# Substitutions in a minibinder against a PqqD family protein

Target, a PqqD family protein from Leifsonia shinshuensis (possibly one domain of it): MVHRHARAVVSVETAAGRWAVADVTDFRQFVLTGTSGALWRSFDGHAPDGELVDRLLAAYPGHPASARAECRALIDELVTLRLLEPTHRPEQEQADDAGNGAAR

Starting binder, 82 residues: NSSSSLEIFQLLVLVDEEEDLYVLLIAVFNPETKEVDQEKSFVISSPVSKEEAKEQYEKYKDEIEEYGLDERQKKRAEEALQ

A model of the two together, with the target as the first chain:
């Protein structure tokens, strides 16, 4: 899976690994720290999630066995919150609005 | 020519709950594409007290909504991030 920051989201890093994030369409605001904050800037629509997690965990070879699953769960949460969106050829994934043509 | 079709949002965002610090985040939104314009979006200052952030909010509120950000406002915001 490859993700990018959601199109309507703006973010700023206020300290190393600490991000203020806001969605301008519904005005939700979040502070990302810990693992989510460490990964946040890496979601640029190009790098696979697995690569990002592998890189993070390689810096901590003593990490617990559950760390990968926890990283996956945090990424899934960001997607559920609509702070991340998948990037898998956006021009090919226009089925959700292609049938109407209302908002080209 | 001008950026009159863009929408500008001022967001007071709590970024440090322990120190009670906020930023004033300026989000420039293109209603035609439904996207934030990341190039024109920025933070006015580094994290500051709630009172300072509210002062910035009031100082720029009408100016930002009516004209968008001008060159001086962008320069000031960039310097504050130093």
């Amino acid at each position: 899976m490859v993700h990018r920051h959601a199109r309507a989201v703006v973010s700023v890093e206020t300290a190393a690994g600490r991000w203020a994030v806001a969605d301008v369409t519904d005005f939700r605001q979040f502070v990302l720290t810990g693992t989510s904050g460490a990964l946040w800037r890496s979601f640029d629509g190009h790098a696979p999630d697995g690569e990002l997690v592998d890189r993070l965990l390689a810096a901590y070879p003593g990490h617990p066995a559950s760390a990968r699953a926890e990283c996956r769960a945090l990424i899934d949460e960001l997607v559920t919150l609509r702070l991340l969106e998948p990037t898998h050829r956006p021009e090919q994934e226009q089925a959700d609005d292609a049938g109407n043509g209302a908002a080209r | 020519n001008s950026s009159s079709s863009l929408e500008i949002f001022q967001l007071l965002v709590l970024v440090d709950e322990e120190e009670d610090l906020y930023v004033l985040l300026i989000a420039v939104f293109n209603p035609e594409t439904k996207e934030v314009d990341q190039e024109k979006s920025f933070v006015i200052s580094s994290p500051v007290s709630k009172e300072e952030a509210k002062e910035q909010y009031e100082k720029y509120k009408d100016e930002i909504e009516e004209y968008g950000l001008d060159e001086r406002q962008k320069k000031r915001a960039e310097e504050a991030l130093q």

The site lay across several target strands and their adjoining loops. Binder strand 1 ran past target V24, F27 and Q29 toward T14, R18 and A20. Strand 2 rested on target A8, V10 and V24, and strand 3 met target R7 through V10.

All structures and binding effects here were computed, and none was tested experimentally. Each mutant was made from, and compared with, the best design so far, called the reference.

## 1. Q73E

Binder Q73, in helix 2, had no lasting contact with the target. With Q73E in place, the binder was predicted to outbind the starting design, and it became the reference. The glutamate also stayed off the target, while binder V23 gained contact with target T14. Any benefit of the added charge was presumably indirect.

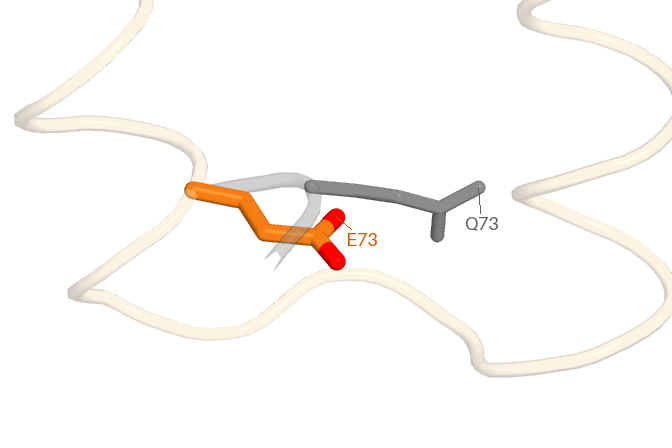
Q73E, with no target residue near enough to draw; close-ups show the old side chain in gray, the new one in orange and target residues in blue. Here and below, any dashes link polar atoms that lie close in one sampled model; the description keeps to bonds found in a majority of the models.

## 2. V15I

Binder V15, in strand 1, hydrogen-bonded through its backbone to target R18. Following V15I, the modeled complex was less stable, and the substitution was dropped. The mutant could not be placed reliably on the target. The extra methylene may have fitted poorly in this arrangement, but no contacts were available to confirm that.

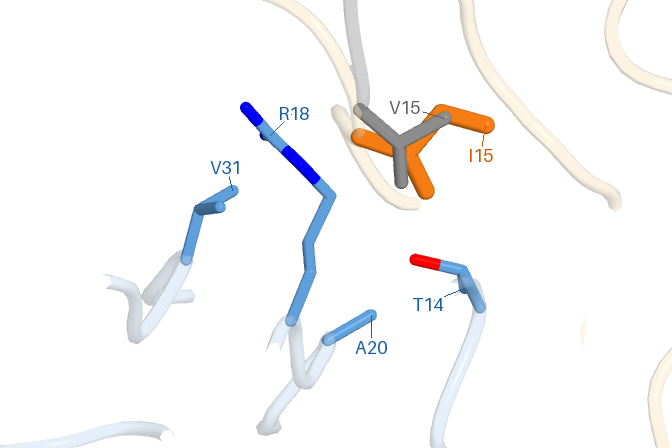
V15I beside target T14, R18, A20 and V31.

## 3. F29Y, E35Y and Q38N

Binder F29, in strand 2, lay against target A8, V24 and T25. Binder E35, in strand 3, formed a salt bridge with target R7, and the binder's loop residue Q38 hydrogen-bonded to the backbone of target V9 and S11.

Together the substitutions were a predicted loss for binding and were discarded. The binding mode became uncertain. A shorter amide at 38 might have fallen short of the target backbone, and tyrosine at 35 could not form a salt bridge, but no single cause could be identified.

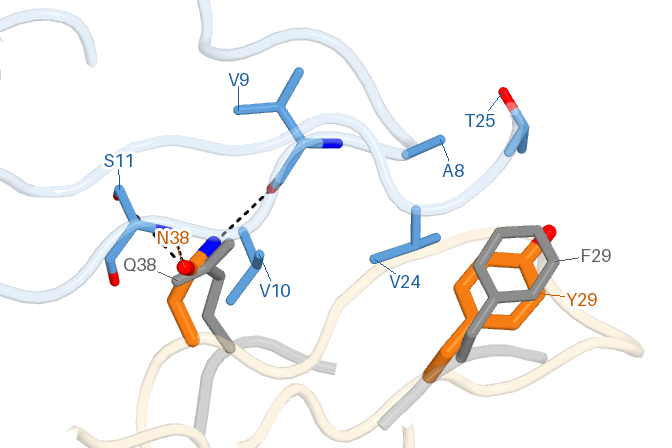
Q38N and F29Y with target A8, V9, V10, S11, V24 and T25.

## 4. K34Y and V36W

In binder strand 3, K34 only grazed target R7 and A8. Binder V36 shared a backbone hydrogen bond with target R7 and nestled among A8, V9, V10 and V24.

The pair was predicted to impair binding severely and was not kept. No dependable model of the complex emerged. Tryptophan may have been too large for the space valine filled, though K34Y could also have contributed.

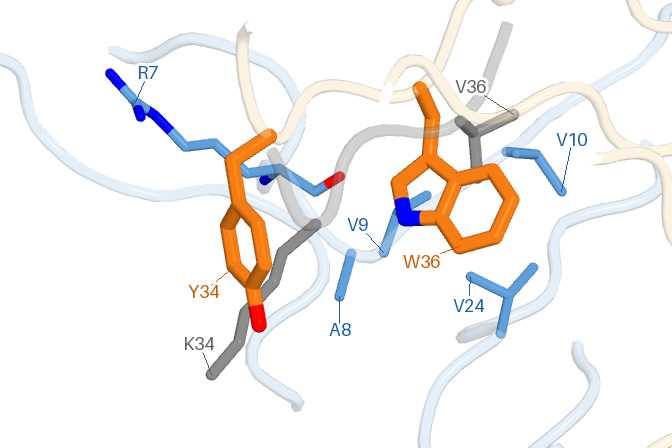
V36W and K34Y near target R7 through V10 and V24.

## 5. L14F

Binder L14, in strand 1, made only glancing contact with target V31. With L14F in place, the binder appeared in the models to outbind the reference, and replaced it.

The binder shifted, and the ring settled against target V10, V12, A20, V21 and A22. The backbone hydrogen bond to target Q29 passed from binder L12 to V13, and binder V15 lost its bond to target R18. Binder Q10 and L12 took over from F9 against target F27. The broad ring likely paid off by covering a patch of small hydrophobic residues that leucine had left unused.

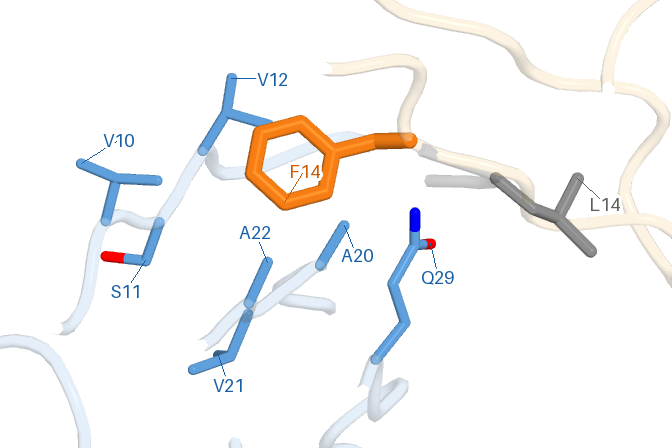
L14F with target V10, V12, A20, V21 and A22, the old binder laid onto the new pose.

## 6. Q38E

Binder Q38 hydrogen-bonded to the backbone of target V9. Following Q38E, the complex was predicted to be less stable, so glutamine stayed. The glutamate merely brushed V9 and made no such bond. A glutamine amide can donate a hydrogen bond to a backbone carbonyl and a charged carboxylate cannot, which plausibly explained the loss.

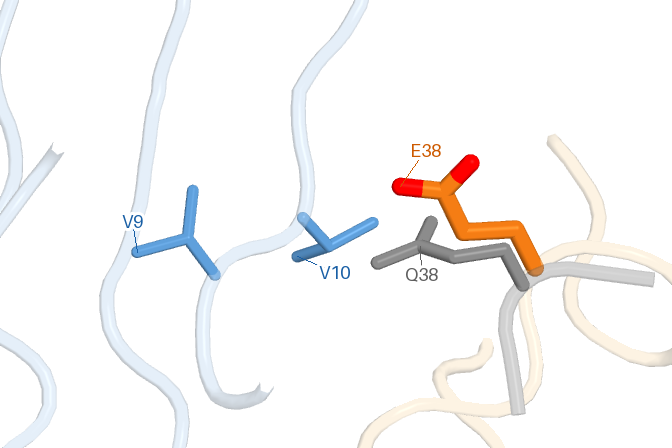
Q38E next to target V9 and V10.

## 7. F14L and V43I

Binder F14 covered the patch around target V12 and A20, while the binder's loop residue V43 lightly touched target V12. The combination was a large predicted loss for binding and was rejected. The mutant's position on the target was unresolved. Removing the ring was the likelier cause, given mutant 5, although V43I was not tested separately.

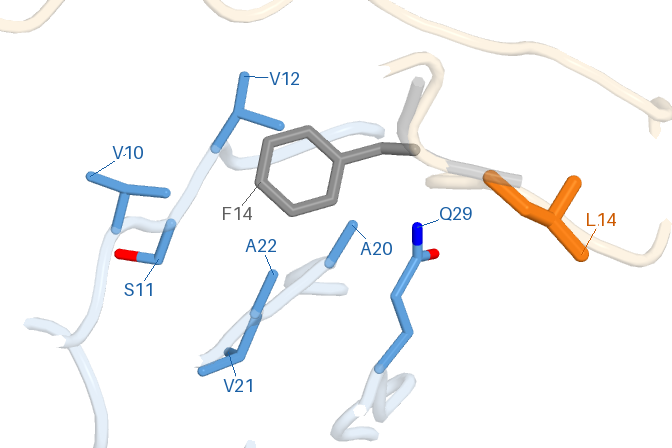
F14L with target V10, V12, A20, V21 and A22, the mutant laid onto the earlier design's pose.

## 8. L12I, V15I and Y67L

Binder L12 leaned on target F27, and the backbone of binder V15 now hydrogen-bonded to target Q29. Binder Y67, in helix 1, had no persistent target contact. These substitutions were predicted to improve binding, and all were carried forward.

Both isoleucines kept their predecessors' contacts, and L67 stayed clear of the target. Binder F14 added contact with target S11, and binder D16 gained packing and a hydrogen bond with target T14. Isoleucine favors strands, so I12 may have steadied strand 1, but credit could not be divided. V15I had fared poorly alone in mutant 2, before the binder shifted, suggesting that its effect depended on context.

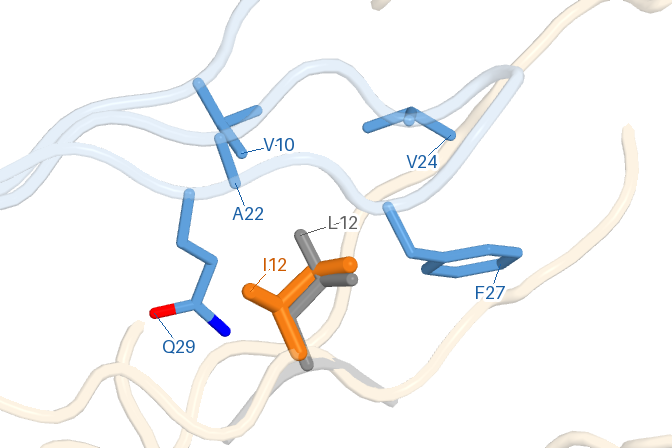
L12I among target V10, A22, V24, F27 and Q29.

## 9. F29M and R76A

Binder F29 rested on target V24 and T25, and binder R76, in helix 2, lay against target F27. With F29M and R76A in place, the binder was predicted to underperform the reference, which was retained.

Methionine reached V24 but not T25, alanine made no steady contact, and binder F14 lost target S11. Both substitutions seemed to uncover part of the target's V24 to F27 loop, and either could have been responsible.

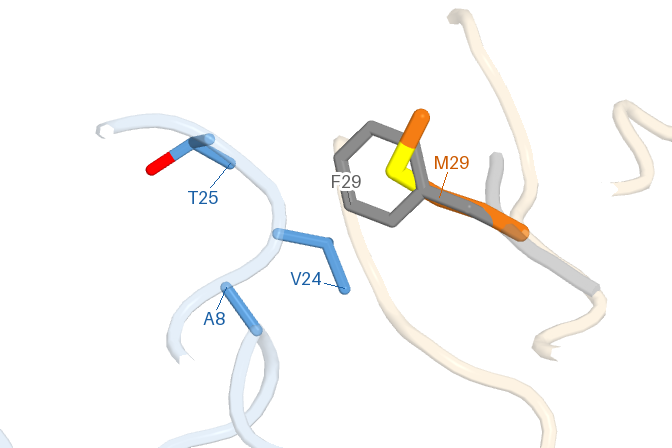
F29M with target A8, V24 and T25.

## 10. F14L

Binder F14 spanned target V10, S11, V12, A20, V21 and A22. Following F14L alone, the modeled complex was far less stable, and phenylalanine was kept.

Leucine left the patch, touching target V31 and hydrogen-bonding through its backbone to Q29. The binder slid toward its starting arrangement: its F9 met target V24, its L11 met target F27, and its I12 replaced V13 in bonding to target Q29. This reversal of mutant 5 suggested that the ring set the alignment of strand 1.

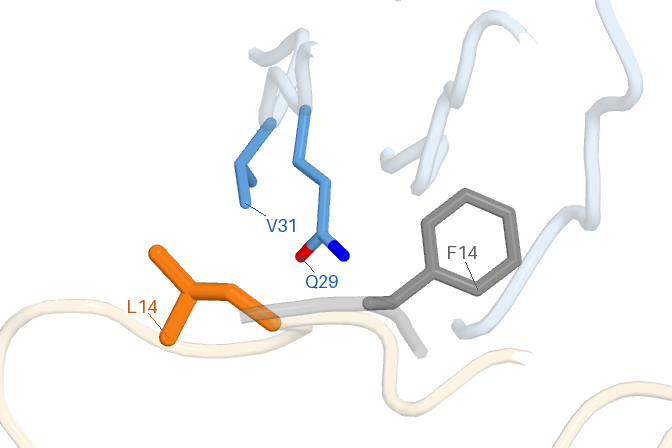
F14L with target Q29 and V31, the old binder laid onto the new pose.

## 11. V36K

Binder V36 sat against target A8, V10 and V24 and paired its backbone with R7. V36K was a large predicted loss for binding and was discarded.

Lysine kept the backbone pairing, touched target V9 and V10, and hydrogen-bonded to the backbone of A6 and V9, but gave up A8 and V24. Binder K34 replaced F29 against target T25, binder Q38 lost its hydrogen bond, and binder D16 stopped packing with target T14. The new polar bonds apparently could not make up for a compact hydrophobic fit.

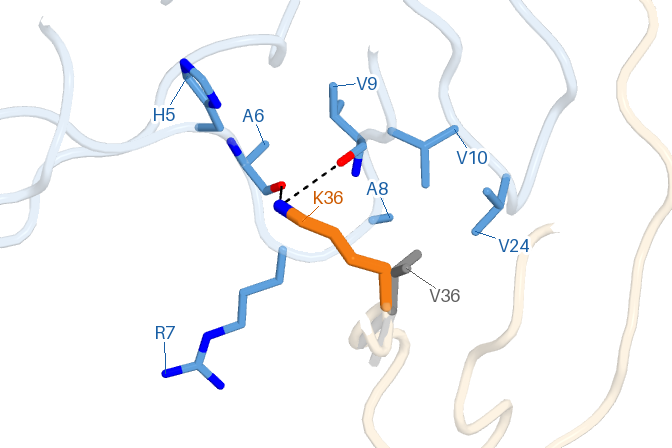
V36K with target H5 through V10 and V24.

## 12. E35Q

Binder E35 lay along target R7 and formed a salt bridge with it. E35Q was expected to make no real difference to binding, and the reference was unchanged. Glutamine kept the packing without the charge pair, so the salt bridge seemed to contribute little, as is common where water competes for both charges.

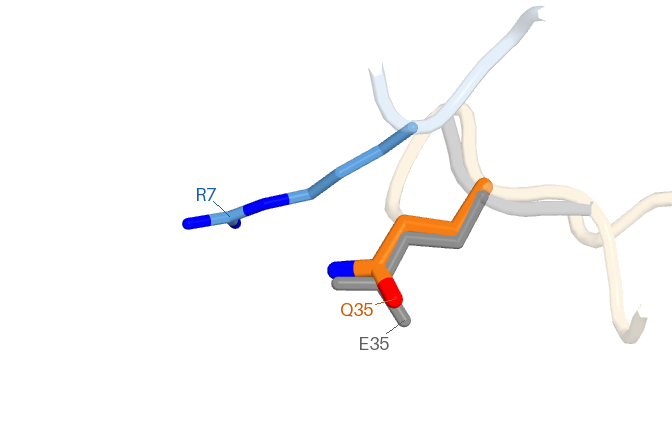
E35Q beside target R7.

## 13. K34S, P47H and R76V

Binder K34 skimmed target R7 and A8, the binder's loop residue P47 touched target T14, and binder R76 contacted target F27. With all three substitutions in place, the binder was predicted to fall far short of the reference, and none was kept.

Serine retained the faint contacts, but H47 and V76 both lost hold of the target. Binder I12 also lost target F27, and binder F14 lost target S11. As in mutant 9, shortening residue 76 accompanied a predicted loss, though neither mutant isolated it.

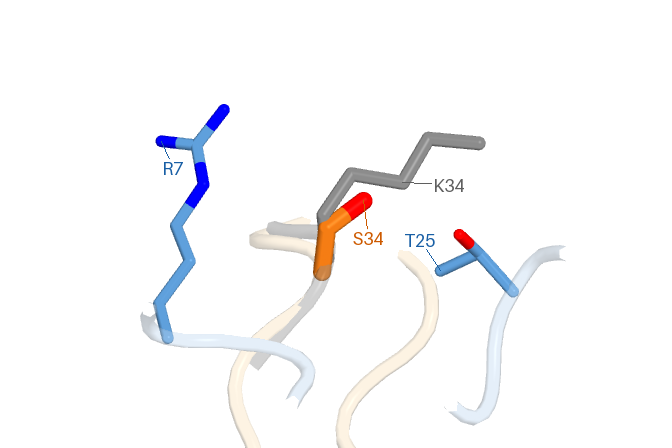
K34S near target R7 and T25.

## 14. I15E

Binder I15 hydrogen-bonded through its backbone to target Q29. Following I15E, the modeled complex was about equally stable, and isoleucine stayed. Glutamate preserved the bond, although binder D16 lost its packing with target T14. In this alignment, position 15 seemed to contribute mainly its backbone.

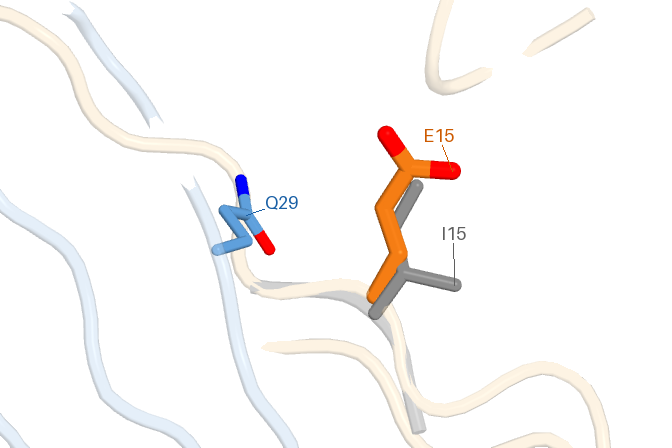
I15E beside target Q29.

## 15. V36F

Binder V36 occupied the space between target A8, V10 and V24, with its backbone bonded to R7. V36F was a large predicted loss for binding and was rejected. No trustworthy placement was found. Since phenylalanine is also hydrophobic, size or shape was the likely problem: a ring may have pushed the paired backbones apart.

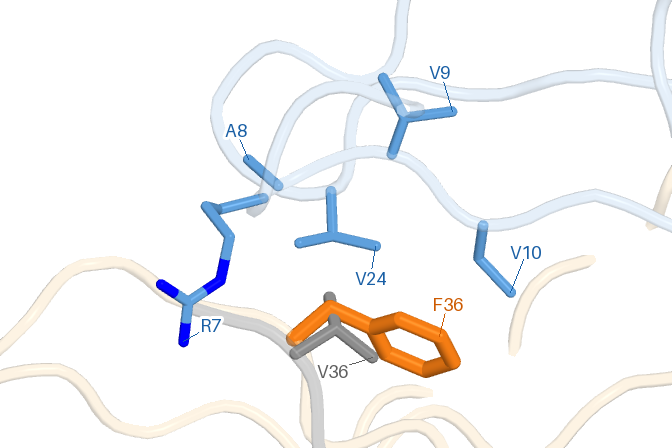
V36F with target R7 through V10 and V24.

## 16. Q10K and F29Y

Binder Q10, in strand 1, touched target V24 and F27, while binder F29 touched target V24 and T25. The pair was predicted to improve binding, and the mutant became the reference.

Lysine left F27 but stayed against V24 and added a hydrogen bond to its backbone. Tyrosine kept the phenylalanine's contacts. The new bond was a plausible source of the gain, though the substitutions were not separated. F29Y was evidently acceptable here, despite its presence in mutant 3.

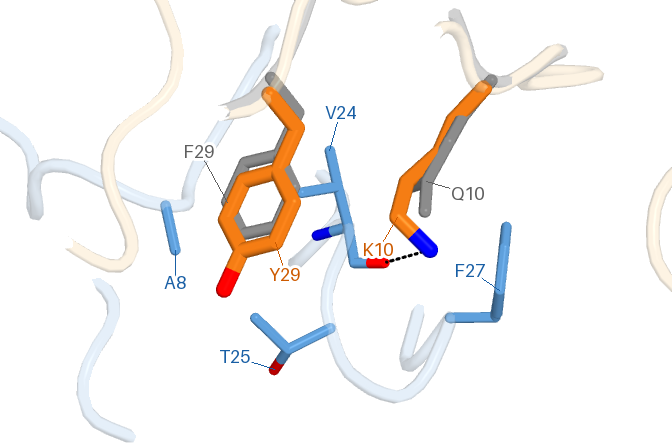
F29Y and Q10K with target A8, V24, T25 and F27.

## 17. V13Y and V36F

Binder V13 made a backbone hydrogen bond to target Q29, and binder V36 still held target R7, A8, V10 and V24. With V13Y and V36F in place, the binder was predicted to underperform the reference by a wide margin, and both were dropped. The docking arrangement was again uncertain. V36F alone had done much the same in mutant 15, so little could be concluded about V13Y.

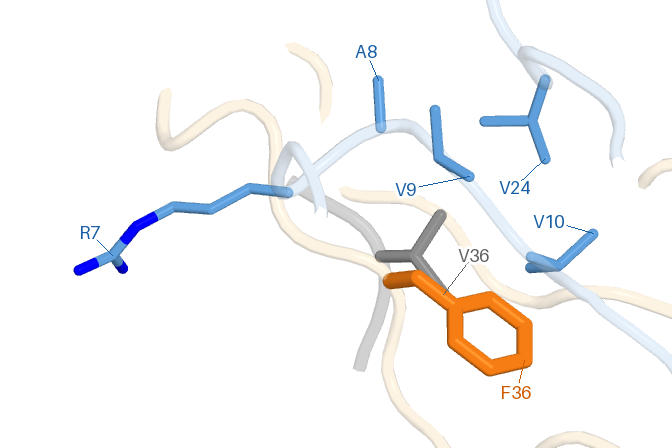
V36F against target R7 through V10 and V24.

## 18. P31I

Binder P31, in a loop, had no sustained contact with the target. Following P31I, the complex was predicted to be more stable, and the substitution was kept. Isoleucine made no steady contact either, and binder E35 lost its salt bridge with target R7. The contacts did not explain the gain, though replacing proline may have relaxed the loop.

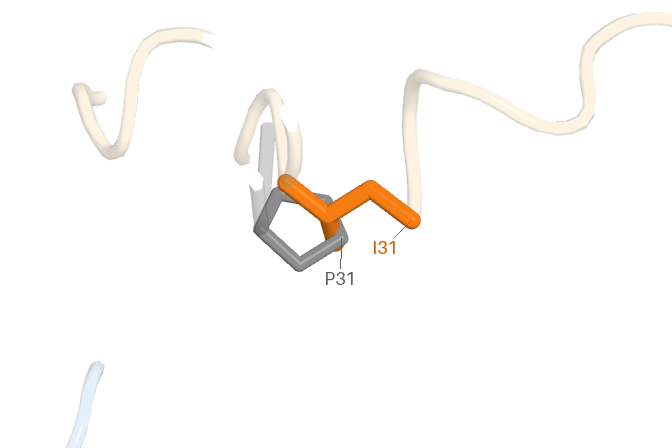
P31I, with no target residue close enough to draw.

## What the predictions favored

The best design overall was mutant 18: NSSSSLEIFKLIVFIDEEEDLYVLLIAVYNIETKEVDQEKSFVISSPVSKEEAKEQYEKYKDEIEELGLDEREKKRAEEALQ

It carried Q10K, L12I, L14F, V15I, F29Y, P31I, Y67L and Q73E. Its interface was modeled with confidence, and it was predicted to bind far better than the starting design.

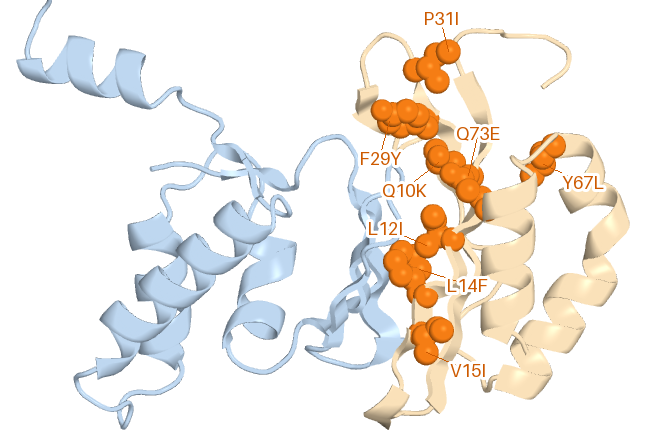
The whole final complex, with the target in pale blue, the binder in pale orange and side chains that differ from the start as orange spheres.

The predictions most clearly favored two hydrophobic anchors of different sizes. Binder position 14 needed the broad ring of phenylalanine over target V10, V12 and A20 through A22. Position 36 needed compact valine among target A8, V10 and V24, with its backbone paired to R7.

Around these, the models favored a hydrogen-bond donor, glutamine, at 38 for the target V9 backbone, and backbone bonds from 13 and 15 to target Q29. With less certainty, they favored lysine at 10 and an aromatic residue at 29 for target V24 and T25, and a long arginine at 76 for target F27. In the final model, binder D16, L21 and P47 also contacted target T14, and binder D16 and E18 formed salt bridges with target R18, though none of these was tested alone.

The charge at binder position 35 and the side chain at 15 appeared to matter little in the shifted pose. The choices to avoid, by these predictions, were leucine at 14, a bulky or charged residue at 36, glutamate at 38, and probably a short side chain at 76.